Designing a nanobody against a HicB family protein

How can a binder cover a surface where oily side chains sit right beside acidic ones? Burying the oily groups is generally favourable, but burying a carboxylate is costly unless it finds a polar partner. This site, on a HicB family protein from Desulfovibrionaceae, poses that problem for a nanobody. All structures and outcomes here are computed predictions about the interface, not measurements.

Target: MKYMALLNKEKHGFGVSFPDFPDCTTFGADEEEAVDMAHEALAMFVELQLESGMDLPEPMSKQDVLDLPGTGDKKIFGVEVSDDGTDFEAVELTLHRYLLERIEQYADKYGVAPADFLAVAAREAMRKDVFKE

Starting nanobody: QVQLVESGGGLVQAGGSLRLSCAASGYISSSYRLGWFRQAPGKEREGVAAMYESFGIYLYADSVKGRFTISRDKGKNTVYLQMDSLKPEDTATYYCAAWRRIGRDDLEWHWGQGTQVTVSS

Structure prediction before any mutation:
């Protein structure tokens, strides 16, 4: 299913909001990052909503969103999300055996799967932009 | 193992407030979702509030939005539900839950035993 998002230029980047999910907002330093963050934020919001037994709203059409007050200076785009909120892909990774052992031990210490640890670590690394010079 | 124990339920008059607490034993990592559910007699259990701390996401059922607030104290390993402007319709057994994804379609759930909230008119 597809929900409309609104992109709004702000002082330090771009904010994203979803008319169908008033509490779902995100932000990016530039337009490309804001769009990427919008996809991730909506996916996680929808997943939590479905896990919590809460219904998803019926998506507003693009025209319905354009008719809302205060949208005239905002860019509109669509964001795809899974109907059941389970949009996972399996990937094969090759890691040095010592690093993998440390990942597994750390994850086990805190009662999480290694994949969940890696997802959290990846989100944190991207948020900090750890490869930026 | 995560074990959850609720407290703070009771009898309150309409318009009043209660604060539910959920003390957790065992470590609750950022991969856990945390939430409150409720079940009134003759009804199905329904989600009330949920949080996913690693993304800063907070959700509320429409029936409680603006009146209830979920929060967490990491230092005390405790999850709270602040309930304000209570209505007789909020009368239910309230359950604390913690859950995480353990597979593509698999969730692992931990539930408290529940605490009764009764709102008199």
């Amino acid at each position: 299913m597809k929900y409309m998002a609104l992109l709004n230029k702000e002082k330090h980047g771009f904010g994203v909001s979803f008319p169908d999910f008033p509490d779902c907002t995100t932000f990016g330093a530039d337009e490309e990052e804001a769009v990427d963050m919008a996809h991730e934020a909506l996916a996680m919001f929808v997943e939590l909503q479905l896990e919590s037994g809460m219904d998803l709203p019926e998506p507003m059409s693009k025209q319905d969103v354009l008719d809302l007050p205060g949208t005239g200076d905002k860019k509109i785009f669509g964001v795809e999300v899974s109907d059941d909120g389970t949009d996972f892909e399996a990937v094969e990774l090759t890691l040095h055996r010592y690093l993998l052992e440390r990942i597994e031990q750390y994850a086990d210490k805190y009662g999480v799967a290694p994949a969940d640890f890696l997802a959290v670590a990846a989100r944190e690394a991207m948020r900090k932009d750890v490869f930026k010079e | 193992q995560v074990q959850l124990v609720e407290s703070g339920g009771g009898l309150v008059q309409a318009g009043g407030s209660l604060r539910l607490s959920c003390a957790a034993s065992g470590y609750i990592s950022s991969s856990y979702r945390l939430g409150w559910f409720r079940q009134a007699p003759g009804k199905e259990r329904e989600g009330v509030a949920a949080m996913y701390e690693s993304f800063g996401i907070y959700l509320y059922a429409d029936s409680v939005k603006g009146r209830f607030t979920i929060s967490r104290d990491k230092g005390k390993n405790t999850v709270y539900l602040q309930m304000d402007s209570l209505k007789p319709e909020d009368t239910a057994t309230y359950y604390c839950a913690a859950w995480r994804r353990i597979g593509r379609d698999d969730l692992e759930w931990h539930w408290g035993q529940g605490t009764q909230v009764t709102v008199s008119s």

Residues are numbered sequentially along each chain, with no antibody numbering scheme. On the target, one helix carries hydrophobic M44, F45 and L48 among acidic E40, E47 and E51, and a separate loop presents G111, V112 and A113. Mutations are always in the nanobody, and the starting design is the first lead.

1. How should the R33K candidate rank against the current lead in binding the target? Level with it, by prediction. In CDR1, the arginine forms salt bridges with target E47 and E51 and lies against L48. Lysine keeps all of this, suggesting that either positive side chain can serve. Binder R104 loses touch with target F88 at no evident cost.

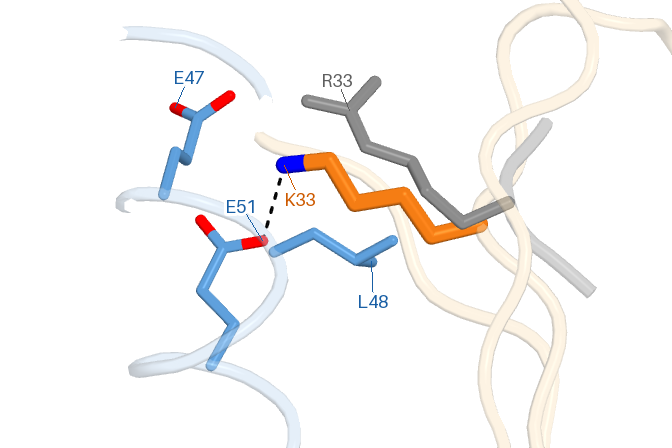
R33K beside target E47, L48 and E51, with the old side chain gray, the new one orange and target residues blue. The close-ups each come from a single predicted structure, whose polar contacts are dashed; a bond that most other predictions lack is treated as absent in the text.

2. Assume S29G and A50K are introduced. Is binding predicted to drop? Yes, steeply, and the candidate cannot be placed reliably on the target. In the lead, S29 of CDR1 only grazes target Y110 and V112, while A50 of CDR2 sits against L48. A long, charged lysine probably fits that hydrophobic spot poorly, though glycine could also loosen CDR1.

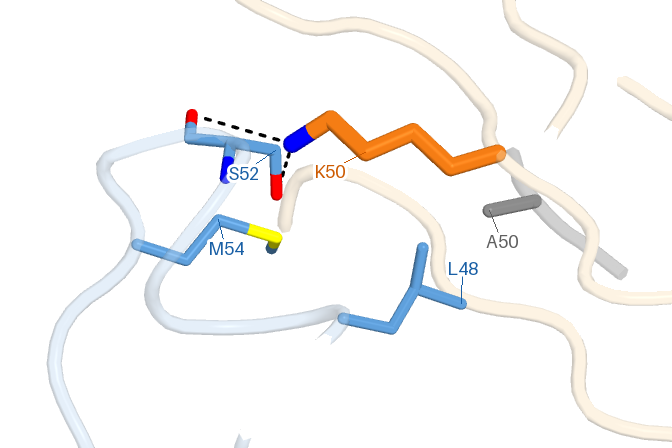
A50K with target L48, S52 and M54.

3. Do S31N and D105L together improve or worsen binding? Neither; the prediction is neutral. Asparagine in CDR1 gives up serine's packing against target V112 and just brushes D116. In CDR3, leucine replaces an aspartate with no lasting contact and only skims target D84 and G85, which offer it little hydrophobic surface.

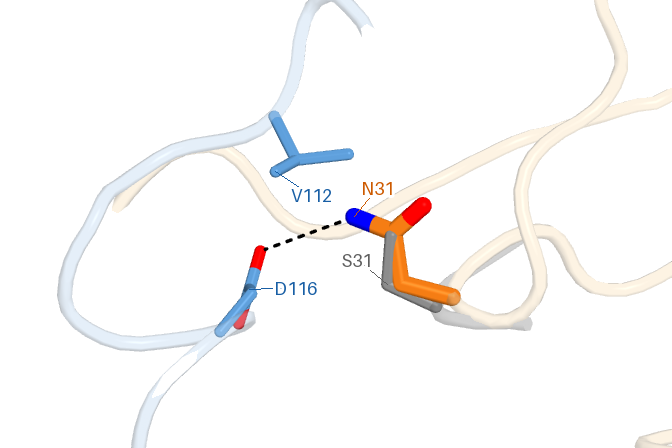
S31N with target V112 and D116.

4. What verdict does F55V earn? Neutral, with predicted binding flat. The CDR2 phenylalanine rests against target E40, M44 and R123. The smaller valine no longer reaches E40 but keeps the others, so a ring appears dispensable here.

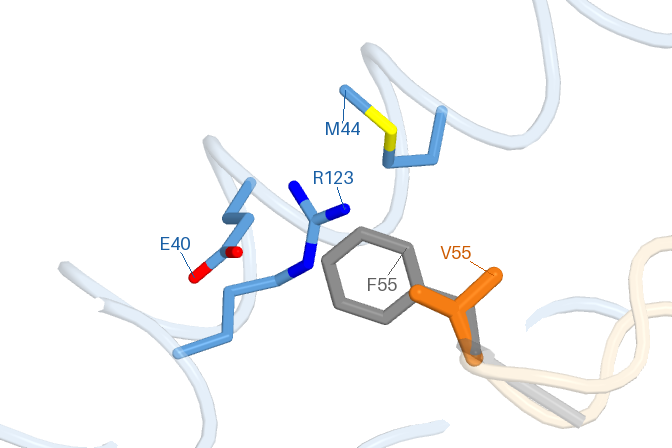
F55V with target E40, M44 and R123.

5. Would S30F with F55V improve, impair or maintain binding? The pair is expected to maintain it. S30 in CDR1 has no stable partner, whereas phenylalanine reaches target F117 and V120. Valine now touches only target R123. The added hydrophobic contact may be offset by the loss at M44, or both may matter little.

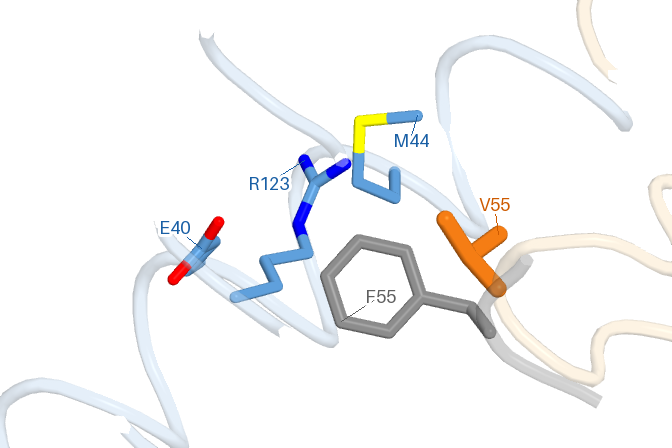
F55V with target E40, M44 and R123.

6. True or false: R100H would outperform the current lead. False; they are predicted to tie. This CDR3 arginine hydrogen bonds to the backbone of target G111 and lies along G111 and V112. Histidine makes no persistent contact, and binder R101 and R104 also leave target F88. These interactions seem to contribute little.

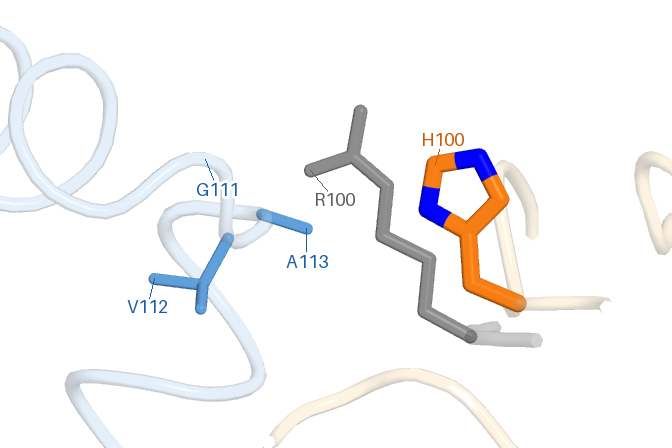
R100H with target G111, V112 and A113.

7. Where should a candidate with R33I and W99N rank? Far below the current lead in predicted binding, with no dependable bound arrangement. Isoleucine cannot reproduce R33's salt bridges to target E47 and E51. Asparagine lacks the broad ring of W99, which extends from CDR3 to cover E51 and hydrogen bond to it. Stripping partners from these glutamates is a plausible cause, but the mutations cannot be judged separately.

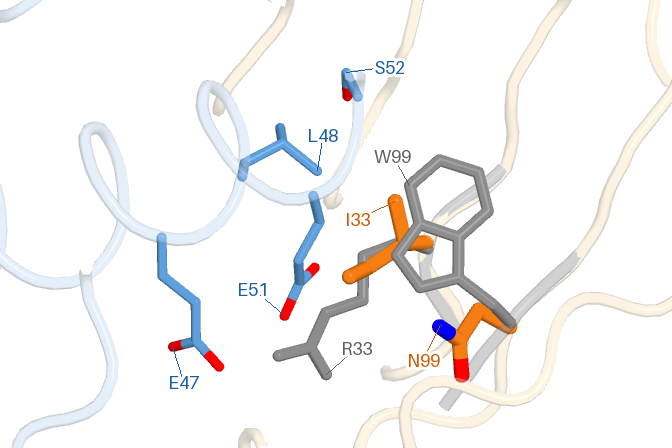
R33I and W99N, laid onto the earlier design's pose, with target E47, L48, E51 and S52.

8. Suppose Y52V and R101S are made. Is binding predicted to fall? Yes. Valine in CDR2 retains tyrosine's contact with target M44 and adds L48. Serine in CDR3, however, loses R101's salt bridges to target E47 and E51 and its contact with F88, which binder R104 also leaves. The missing positive charge is the likelier cause, although it is not tested alone.

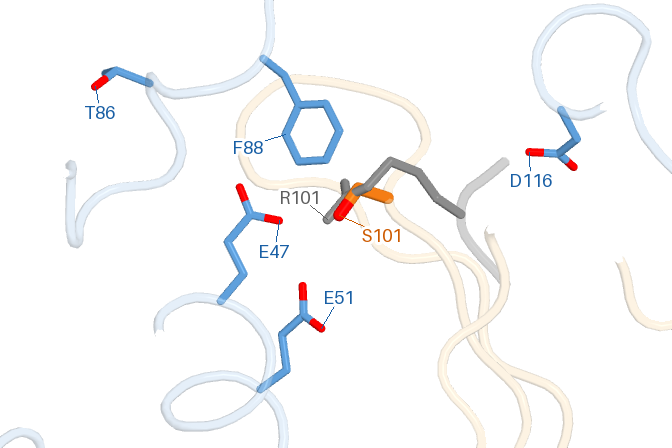
R101S with target E47, E51, T86, F88 and D116.

9. Is the combination of W99M and R100Q helpful or harmful? Harmful, according to the prediction, and the binding geometry becomes uncertain. Methionine cannot donate tryptophan's hydrogen bond to target E51, and glutamine replaces the arginine beside G111 and V112. Since R100H shed that arginine's contacts without penalty, suspicion falls mainly on the loss of W99.

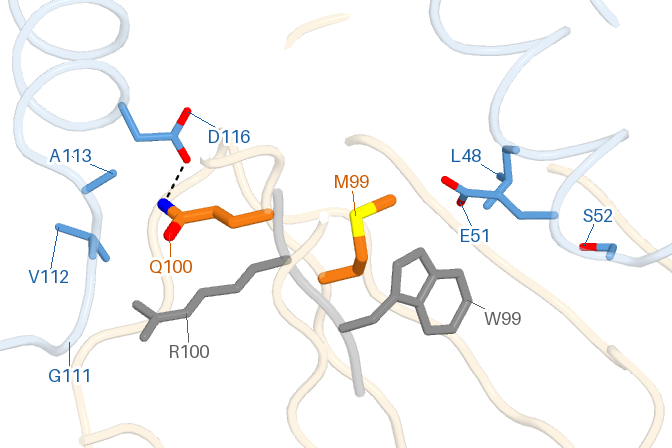
R100Q and W99M with target L48, E51, S52, G111, V112, A113 and D116.

10. What is the verdict on Y52H with F55Y? No real change in computed binding. Histidine leaves target M44 and has only a glancing contact with L48. The new tyrosine keeps M44 but lacks phenylalanine's contacts with E40 and R123. This part of CDR2 appears tolerant of different rings.

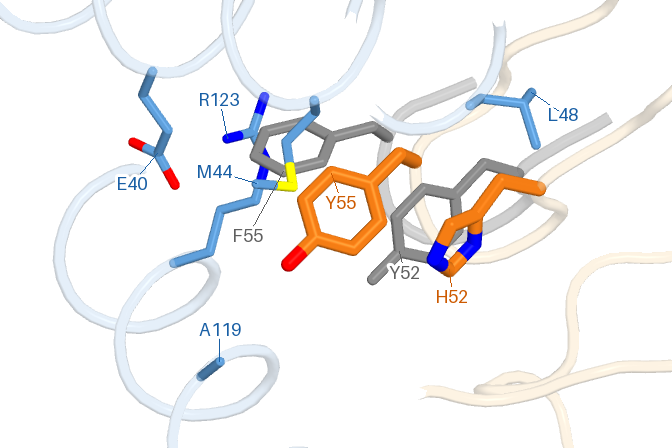
F55Y and Y52H with target E40, M44, L48, A119 and R123.

11. Are S29W and R104M likely to raise, lower or preserve binding? They are predicted to preserve it. Tryptophan settles against target Y110 and G111, where serine made little contact. Methionine in CDR3 loses arginine's hydrogen bond to the backbone of target F88 but lies against F88 and A90. The extra nonpolar contact brings no net gain, and the starting design remains the lead.

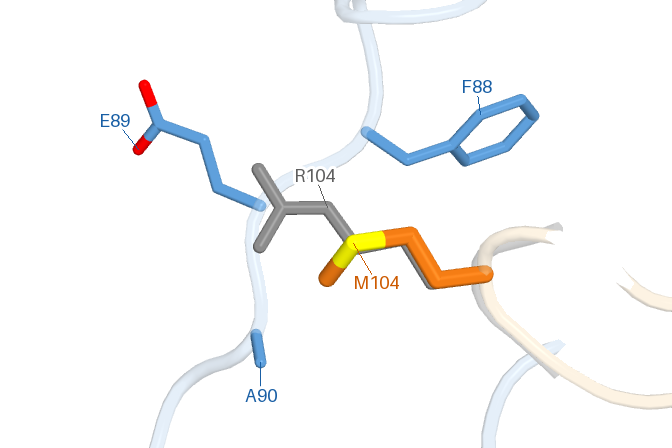
R104M with target F88, E89 and A90.

12. True or false: S31G with L107E would beat the current lead. False; it is predicted to bind less well. Glycine loses serine's contacts with target V112 and D116. In CDR3, a leucine resting against target E51 becomes a like charge beside it, and binder R100, R101 and R104 lose peripheral contacts. Repulsion is a reasonable explanation, since position 31 gave up packing harmlessly in candidate 3, though glycine's flexibility may contribute.

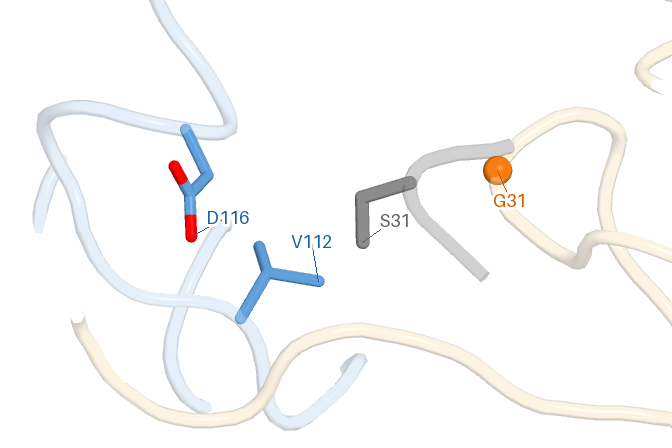
S31G with target V112 and D116.

13. How should S29D with F55Y rank against the current lead? Above it in predicted binding, so this candidate becomes the lead. Aspartate contacts target A113, and neighbouring binder S30 now touches V112 and hydrogen bonds to the backbone at G111 and A113. Tyrosine keeps only target M44. Binder Y27 leaves target Y110, while R100 and R104 lose their hydrogen bonds to the target backbone. A better seating of CDR1 may explain the gain, but neither mutation is tested alone.

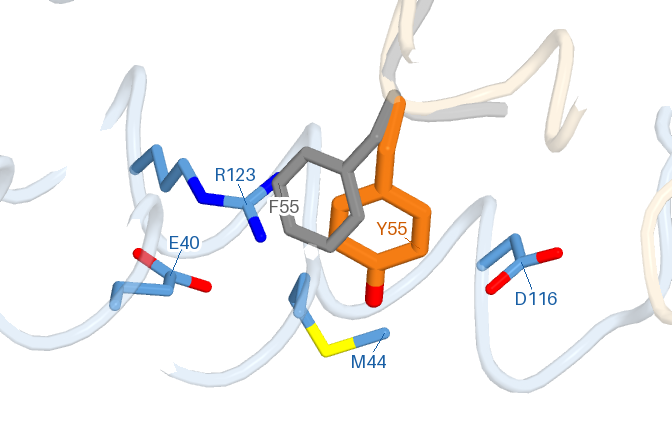
F55Y, with the old binder laid onto the new pose, beside target E40, M44, D116 and R123.

14. Assume Y52E is added to this lead. Is binding predicted to drop? No, it is predicted to rise, and the mutation is carried forward. The tyrosine here touches target M44 and L48; glutamate keeps only M44 and forms no salt bridge, so its own contacts do not explain the gain. Elsewhere, binder R33 reaches target M44, binder S54 meets target D116, and framework G47 forms a backbone hydrogen bond with target S52. Binder S30 and R101 lose touch with target V112 and F88, respectively. Removing the ring may let the nanobody settle differently.

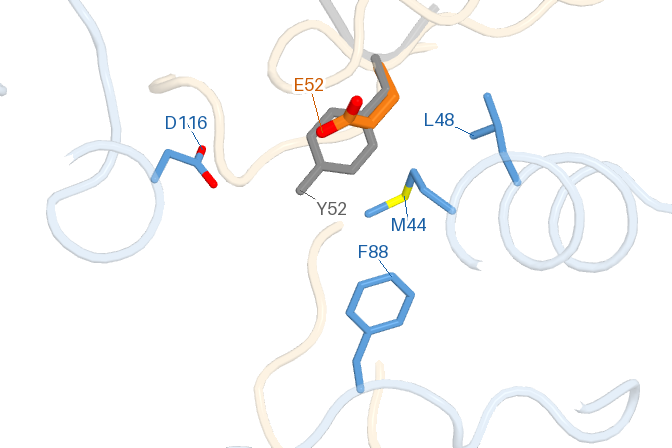
Y52E with target M44, L48, F88 and D116.

15. Do R33K and I57L together improve or worsen binding? They improve it in the prediction, and both are kept. Lysine preserves the salt bridges to target E47 and E51 and the contact with L48, leaving M44 to lie closer along the glutamates. Leucine in CDR2 keeps isoleucine's contacts with target M44 and F45 but releases L48. R33K alone was neutral in the starting design, but its surroundings have changed, so the gain could come from either mutation or both.

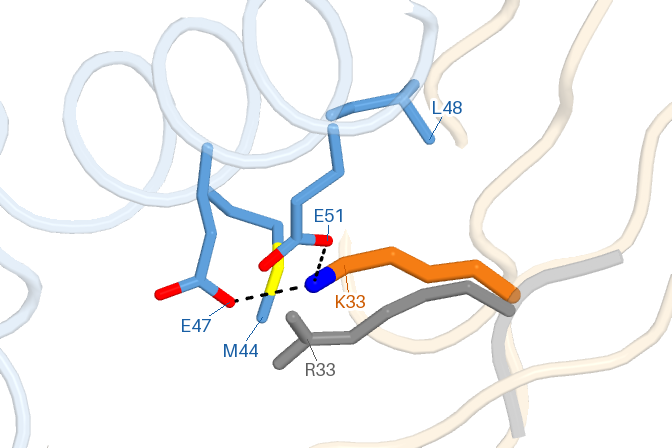
R33K with target M44, E47, L48 and E51.

The best design overall is this last candidate, carrying S29D, R33K, Y52E, F55Y and I57L. It is predicted to bind far better than the starting nanobody, and its interface is modelled with confidence. In this model, binder Y55 spreads across target M37, E40, A41 and M44 and hydrogen bonds to E40, while binder Y27 and S30 hydrogen bond to target D108 and D116, respectively.

Final nanobody: QVQLVESGGGLVQAGGSLRLSCAASGYIDSSYKLGWFRQAPGKEREGVAAMEESYGLYLYADSVKGRFTISRDKGKNTVYLQMDSLKPEDTATYYCAAWRRIGRDDLEWHWGQGTQVTVSS

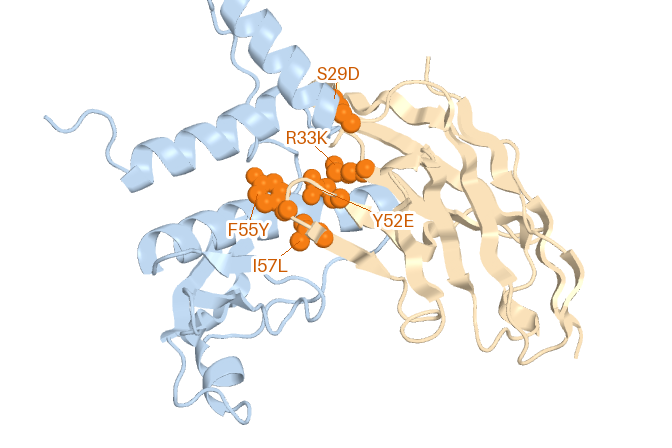
The whole final complex, with the target pale blue, the binder pale orange and side chains that differ from the start as orange spheres.

What does this target want from a binder? The predictions favour meeting its E47 and E51 with positive side chains, lysine or arginine at binder position 33 and arginine at 101, with W99 and uncharged L107 flanking E51. Its hydrophobic M44, F45, L48 and M54 suit nonpolar partners, supplied by small A50 and by leucines at 57 and 59. Its G111 to A113 loop offers backbone hydrogen bonds, which binder S30 takes up in the designs carrying D29 and Y55. Glutamate is favoured over tyrosine at binder position 52 in that setting, while positions 55, 100 and 104 tolerate some variety.

The changes to avoid are inferred from paired mutations: removing the positive charge at 33 or 101, replacing W99, putting a long charged residue at 50, or placing an acid at 107 beside target E51. Simply adding hydrophobic bulk at the rim brings no predicted benefit in these candidates.